The target is a transcriptional regulator from Burkholderiales: MNLRSFLDAQPRGYLKQLAKTLGVTSVYLSQLAAGQGGREPSPALCVAIEVATGRQVMRWDLRPKDWRQIWPELIAQAGAPVVAEAIAHA

The starting nanobody, numbered sequentially along its chain: QVQLQESGGGLVQPGGSLRLSCAASGRISGILFTSWFRQAPGKEREFVAVARSGGDFTFYADSVQGRFTVSRDDAKNTVYLQMNSLKPEDTAVYYCAIHPISRGDYAAEYWGQGTQVTVSA

Modelled complex:
């Protein structure tokens, strides 16, 4: 699931605790979940979020545009988003 | 290289308790998270619990919340999974994994070989 939906489902205080664990501010984590400024977490932060959420938020949820280039080993993983061969073949 | 060894599995009656250990050896730096997963016969591997180094963050699957507790001895590089009120549904091979995420090596993931937990079987 995306990061925003995951955080909305968590008890009060979870966002602050998670931000502390990840070494980021609560404000930054909120902005990341909202997609503000086109922010994308670093590859290392993506893995940290995936692990900390028990794989409810996956790396492909956090970097939808380029996760395949960063982690090609995930392409065949169950639940991975299917590659869309869209406008780029114009 | 990091090597993980799980121990503490065994046969236990329903309502019983077990404590699993996950000992890490080799060069270990930047470890942020240690996770427990389990896999029952014929099922997909499922998340059980995760803890951060330093022990100030934990997160549990709903199916084990309130029954399982993760703790860590950072001096020994060992993580424990205390399993209480065990049920037949908890029967599985339990795996630990370490995710050294703080160094920018985002691809590193190390798994143990697993330890069998059997509840009243």
């Amino acid at each position: 699931m995306n990061l925003r939906s995951f955080l909305d489902a968590q008890p009060r205080g979870y966002l602050k605790q998670l931000a502390k664990t990840l070494g980021v501010t609560s404000v930054y984590l909120s902005q990341l979940a909202a997609g503000q400024g086109g922010r994308e977490p670093s590859p290392a932060l993506c893995v940290a979020i995936e692990v900390a959420t028990g794989r409810q938020v996956m790396r492909w949820d956090l970097r939808p545009k380029d996760w395949r280039q960063i982690w090609p080993e995930l392409i065949a993983q169950a639940g991975a988003p299917v590659v869309a061969e869209a406008i780029a073949h114009a | 290289q990091v090597q993980l060894q799980e121990s503490g599995g065994g046969l236990v009656q329903p309502g019983g308790s077990l404590r699993l250990s996950c000992a890490a050896s080799g060069r270990i730096s930047g470890i942020l998270f240690t996770s427990w997963f389990r896999q029952a016969p014929g099922k997909e591997r499922e998340f059980v619990a995760v803890a951060r180094s330093g022990g100030d963050f934990t997160f549990y699957a709903d199916s084990v919340q309130g029954r399982f507790t993760v703790s860590r001895d950072d001096a020994k590089n060992t993580v424990y999974l205390q399993m209480n009120s065990l049920k037949p549904e908890d029967t599985a091979v339990y795996y630990c994994a370490i995710h050294p995420i703080s160094r920018g090596d985002y691809a590193a993931e190390y798994w143990g070989q697993g330890t069998q937990v059997t509840v009243s079987a």

All structures and binding outcomes here are computational predictions, and none has been measured.

Q: What happens when the binder's CDR2 takes R52T and F59P together?

A: The variant is a poorer predicted binder, so the starting design remains the incumbent. Binder R52 had a hydrogen bond to the backbone of target T21, while F59 had no consistent contact. The variant cannot be placed reliably on the target. Threonine may be too short for that bond, or proline may distort the binder's backbone.

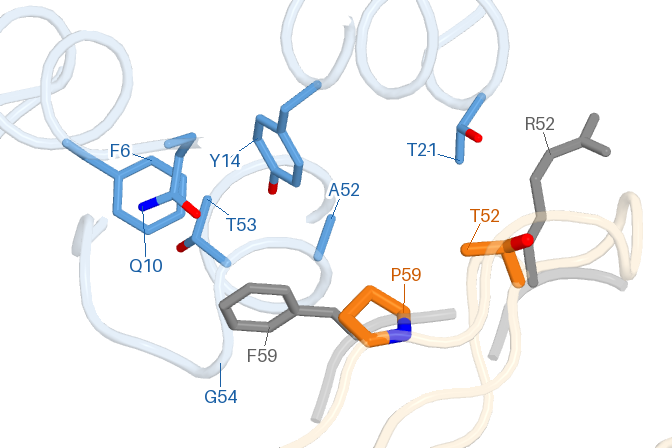
R52T and F59P overlaid on the earlier pose near target F6, Y14 and T21, with old side chains gray, new ones orange and target residues blue. In every panel, a dashed line is a polar contact in that particular model; only those that persist from model to model count as bonds in the text.

Q: How does R52K fare on its own?

A: It scores above the starting design and becomes the incumbent. Lysine keeps the hydrogen bond to the backbone of target T21 and also packs against that residue, and the binder shifts its pose. The charge is unchanged, so lysine's slimmer tip may simply fit this spot more easily.

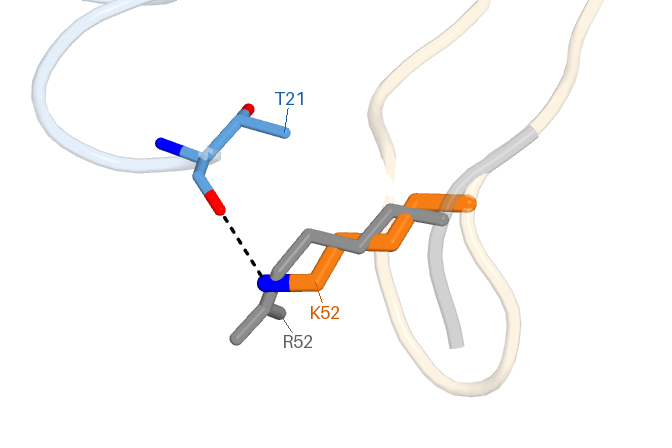
R52K beside target T21.

Q: What comes of pairing F33S in CDR1 with E109Y in CDR3?

A: The pair scores far below the incumbent and is dropped. Binder F33 lay against target T21, A48, V51 and A52, and E109 formed a salt bridge with target R55. The variant has no dependable pose. Giving up either a broad nonpolar ring or a complementary charge could be costly, and this round cannot separate the two.

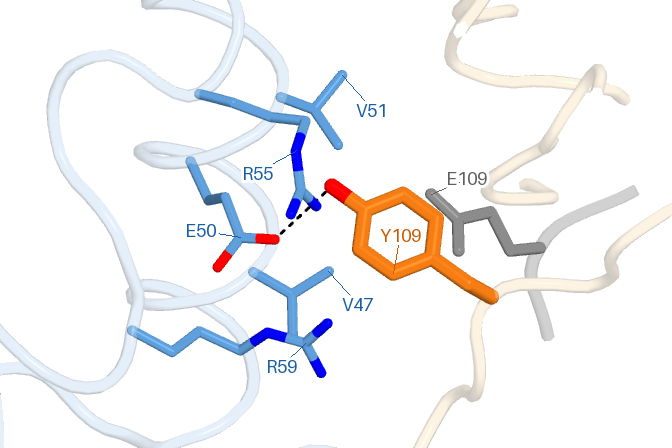
E109Y with target V47, E50, V51, R55 and R59.

Q: What does F57M do in CDR2?

A: It makes a much poorer predicted binder, and F57 stays. The ring touched Y14, Q17, L18 and T21 along a target helix, as well as target A52. With methionine, the binder's placement is uncertain. A flexible chain, though also hydrophobic, probably cannot cover this patch as a flat ring does.

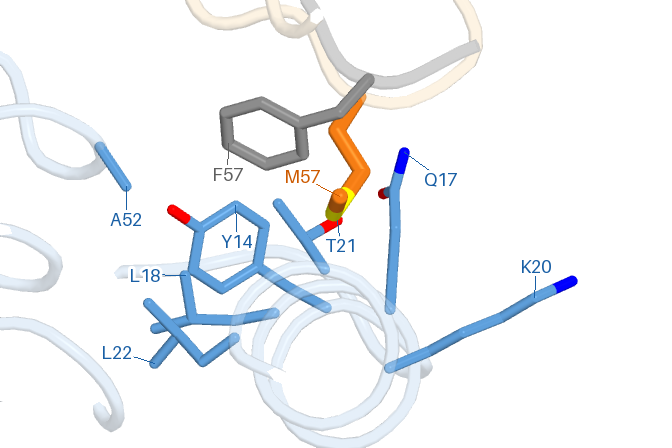
F57M overlaid on the earlier pose among target Y14, Q17, L18, T21 and A52.

Q: And F57L, at the same position?

A: This also scores far below the incumbent and is discarded. No trustworthy pose emerges to show what leucine touches. It is shorter than phenylalanine and not flat, which suggests that the surface around target Y14 and L18 selects for shape as well as hydrophobicity.

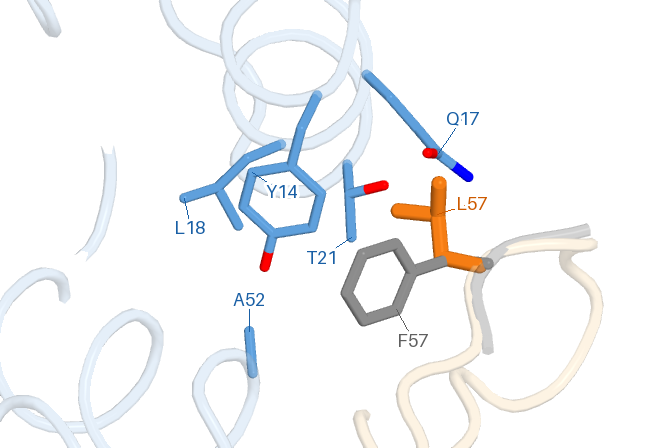
F57L overlaid on the earlier pose beside target Y14, Q17, L18, T21 and A52.

Q: Where does F59L in CDR2, combined with E109Y, leave the design?

A: It scores far below the incumbent, so neither mutation is kept. In the pose adopted since R52K, binder F59 rests against target F6, Y14 and T53. The variant, which cannot be positioned with confidence, removes both that ring and the charge that pairs with target R55. Either loss could contribute.

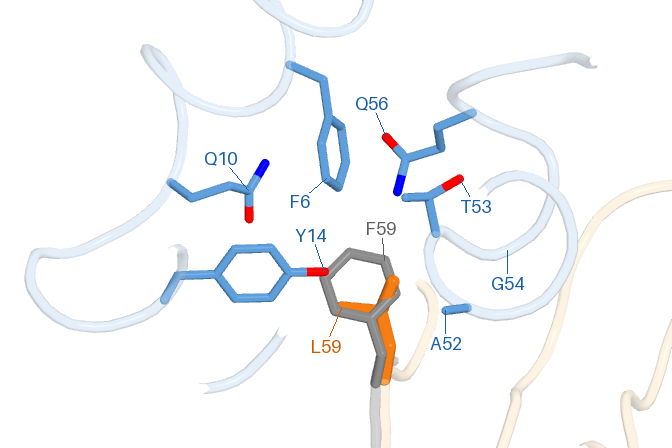
F59L near target F6, Q10, Y14 and T53.

Q: What is the effect of Y106R in CDR3?

A: It scores about level with the incumbent, and Y106 is retained. The tyrosine packed against target V47 and W71, whereas arginine only grazes target W71 and E73. That packing apparently adds little, so an aromatic residue at the interface is not always essential.

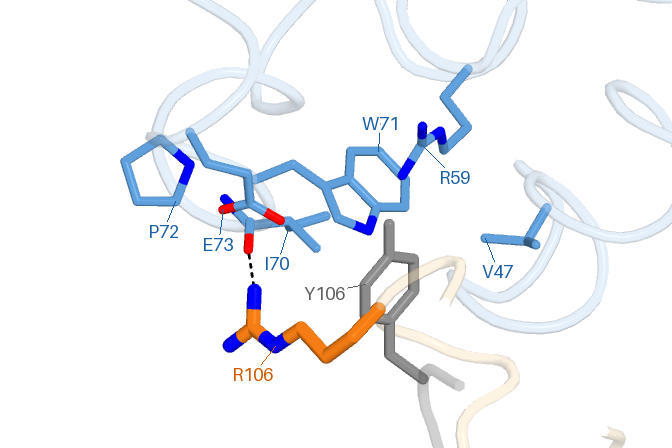
Y106R with target V47, W71 and E73.

Q: How does the design respond to I31D and L32Y in CDR1?

A: It becomes a better predicted binder, and both mutations are carried forward. Neither position makes a consistent target contact before or after, and binder K52 even loses its hydrogen bond to target T21. The contacts do not explain this gain.

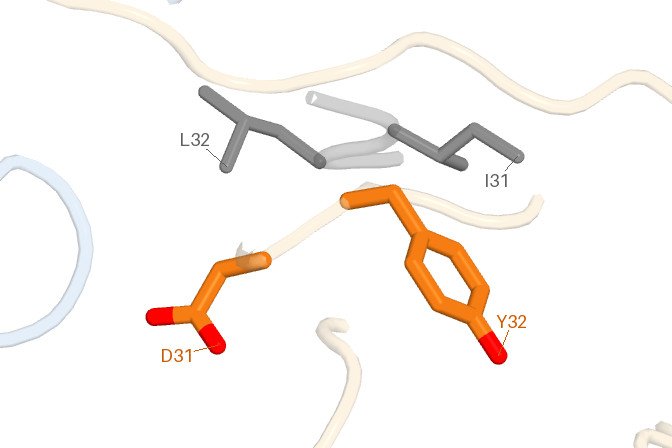
I31D and L32Y, with no target residue close enough to be drawn.

Q: What follows from D105G in CDR3?

A: The variant scores above the incumbent and replaces it. Aspartate only brushed target A44, but glycine makes a backbone hydrogen bond to target W71. Binder K52 also regains its bond to the backbone of target T21. Having no side chain, glycine may let the loop bend or approach in a way that aspartate hinders.

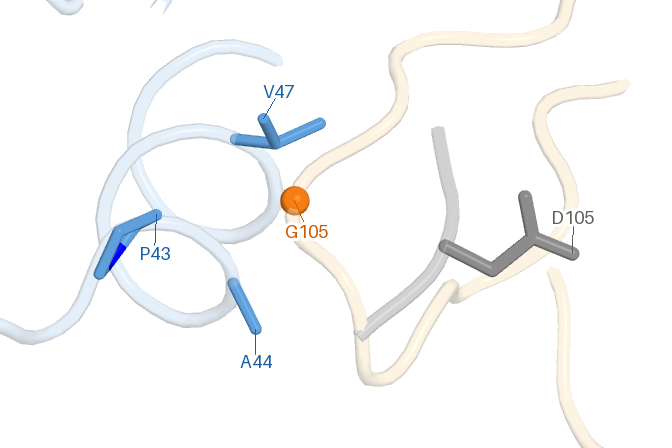
D105G near target P43, A44 and V47, with the old binder overlaid on the new pose.

Q: Suppose V50A in CDR2 arrives with A107H in CDR3. What then?

A: The result is a far poorer predicted binder, and the incumbent stands. Binder V50 sat against target A52, and binder A107 against target V47. The variant's pose is too uncertain to read. Alanine might leave a gap at one site, or polar histidine might suit the other poorly.

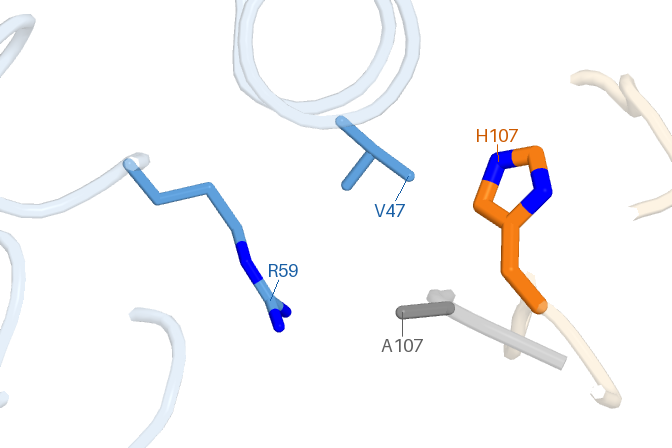
A107H overlaid on the earlier pose beside target V47 and R59.

Q: How do F57L and G105R fare together?

A: They score far below the incumbent and are set aside. Binder F57 covered the target patch around Y14 and L18, and G105 bonded to target W71, but no reliable placement is found for the variant. F57L was already very costly alone, so this round says little about arginine at 105.

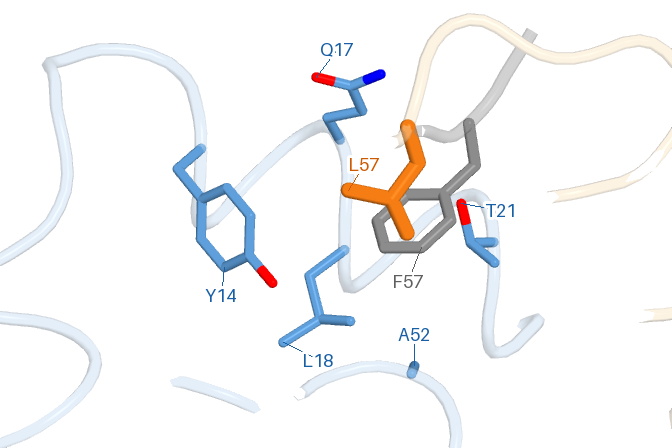
F57L among target Y14, Q17, L18, T21 and A52.

Q: What about P100I and A107L, both in CDR3?

A: Together they give a better predicted binder, the new incumbent. Leucine keeps alanine's contact with target V47 and reaches target V51 too. Position 100 has no lasting contact in either form, but its neighbour I101 now packs against target A44, V47 and A48, while binder F33 loses A48. Leucine may fill more of the helix's nonpolar face, and removing proline may free the loop to settle there. Neither mutation is tested alone.

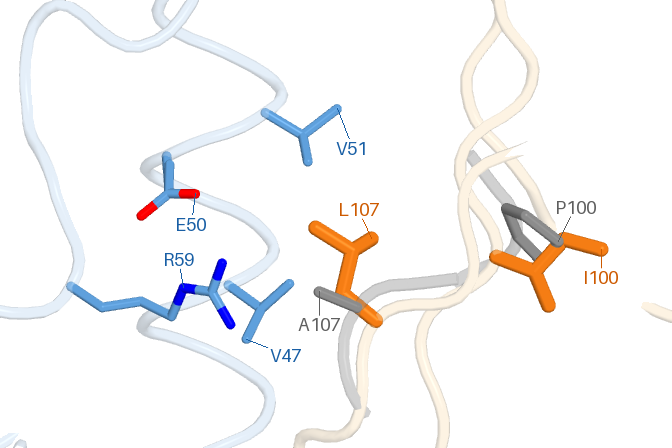
P100I and A107L with target V47, E50, V51 and R59.

Q: How does F57M behave in this background?

A: It scores below the incumbent and is not adopted. Methionine touches target Q17, K20 and T21, giving up the ring's contacts with target Y14, L18 and A52. Binder framework residue F37 also loses its packing against target R55. This supports the idea that the ring reaches nonpolar surface that methionine misses.

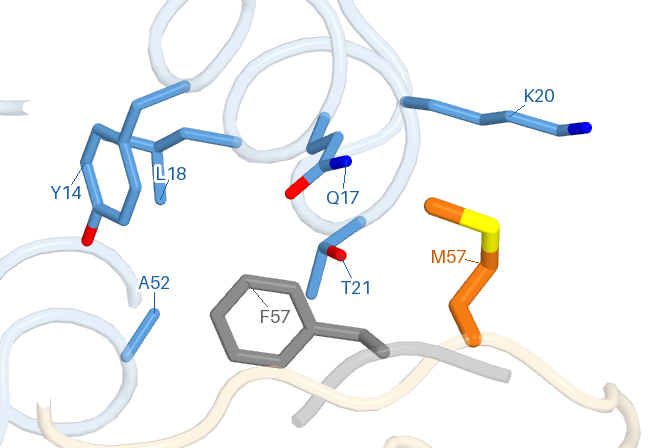
F57M beside target Y14, Q17, L18, K20, T21 and A52.

Q: What does R103K in CDR3 bring?

A: Predicted binding is essentially unchanged, and R103 stays. Both side chains merely skim target A44, and exchanging one positive residue for another at the fringe plausibly matters little.

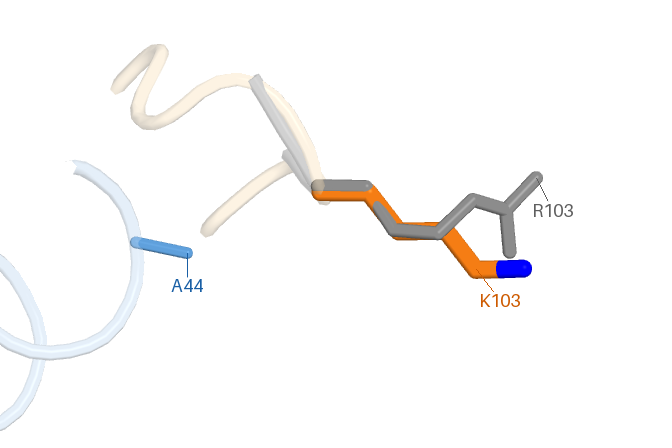
R103K next to target A44.

Q: What happens with V50L and F59L together in CDR2?

A: The variant is a poorer predicted binder and is passed over. Binder L50 still meets target A52, and L59 keeps target F6, Y14 and T53 but loses Q10. Elsewhere, binder F57 loses target A52, binder I101 trades target A44 for V51, and the hydrogen bond from G105 to target W71 disappears. Two modest substitutions seem to disturb the fit as far away as CDR3.

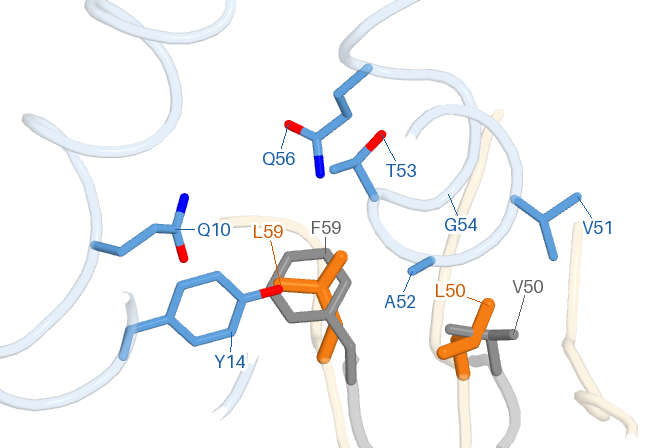
V50L and F59L near target Q10, Y14, A52 and T53.

Q: And F59L by itself?

A: It scores below the incumbent, which keeps F59. Leucine again holds target F6, Y14 and T53 without reaching Q10, and binder V50 loses its contact with target A52. F59L is therefore unfavorable without any other mutation, probably because the larger ring fills this partly aromatic site more completely.

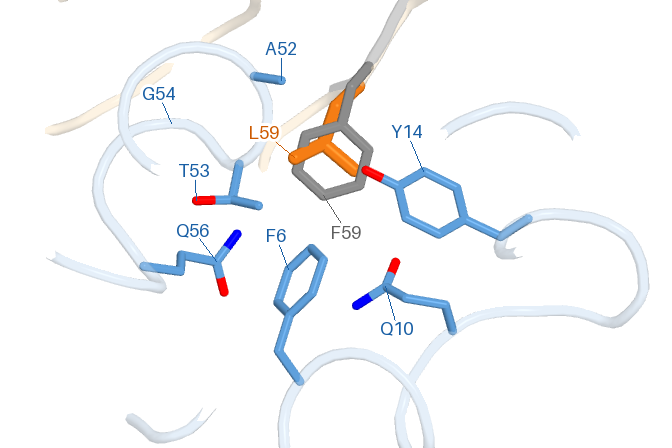
F59L with target F6, Q10, Y14, A52 and T53.

The best design overall carries I31D, L32Y, R52K, P100I, D105G and A107L. It is a far better predicted binder than the start, with a confidently modelled interface.

Its sequence is: QVQLQESGGGLVQPGGSLRLSCAASGRISGDYFTSWFRQAPGKEREFVAVAKSGGDFTFYADSVQGRFTVSRDDAKNTVYLQMNSLKPEDTAVYYCAIHIISRGGYLAEYWGQGTQVTVSA

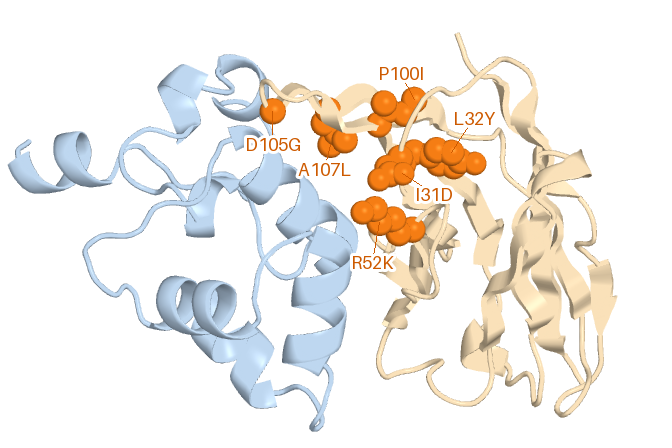
The whole final complex, with the target pale blue, the binder pale orange and side chains that differ from the start as orange spheres.

The predictions favor, most clearly, two aromatic rings in the binder's CDR2. F57 covers target Y14, Q17, L18, T21 and A52, while F59 meets target F6, Q10, Y14 and T53. Nearby, lysine is preferred to arginine at binder position 52, where it packs against target T21 and bonds to its backbone.

They also favor nonpolar cover for the target helix from A44 to A52, supplied by binder F33, V50, I101 and L107, with H99 alongside at target V51. Glycine suits binder position 105, offering a backbone hydrogen bond to target W71. Acidic E109 pairs with target R55, and framework F37 and F47 lie against target R55 and G54 respectively. Binder D31 and Y32 are favored as a pair, and I100 together with L107, although positions 31, 32 and 100 make no consistent contact. Positions 103 and 106 tolerate the substitutions tried.

The predictions argue against leucine or methionine at binder position 57 and leucine at 59. They also disfavor combinations containing F33S, V50A, V50L, R52T, F59P, G105R, A107H or E109Y, though the individual cost of each is unknown.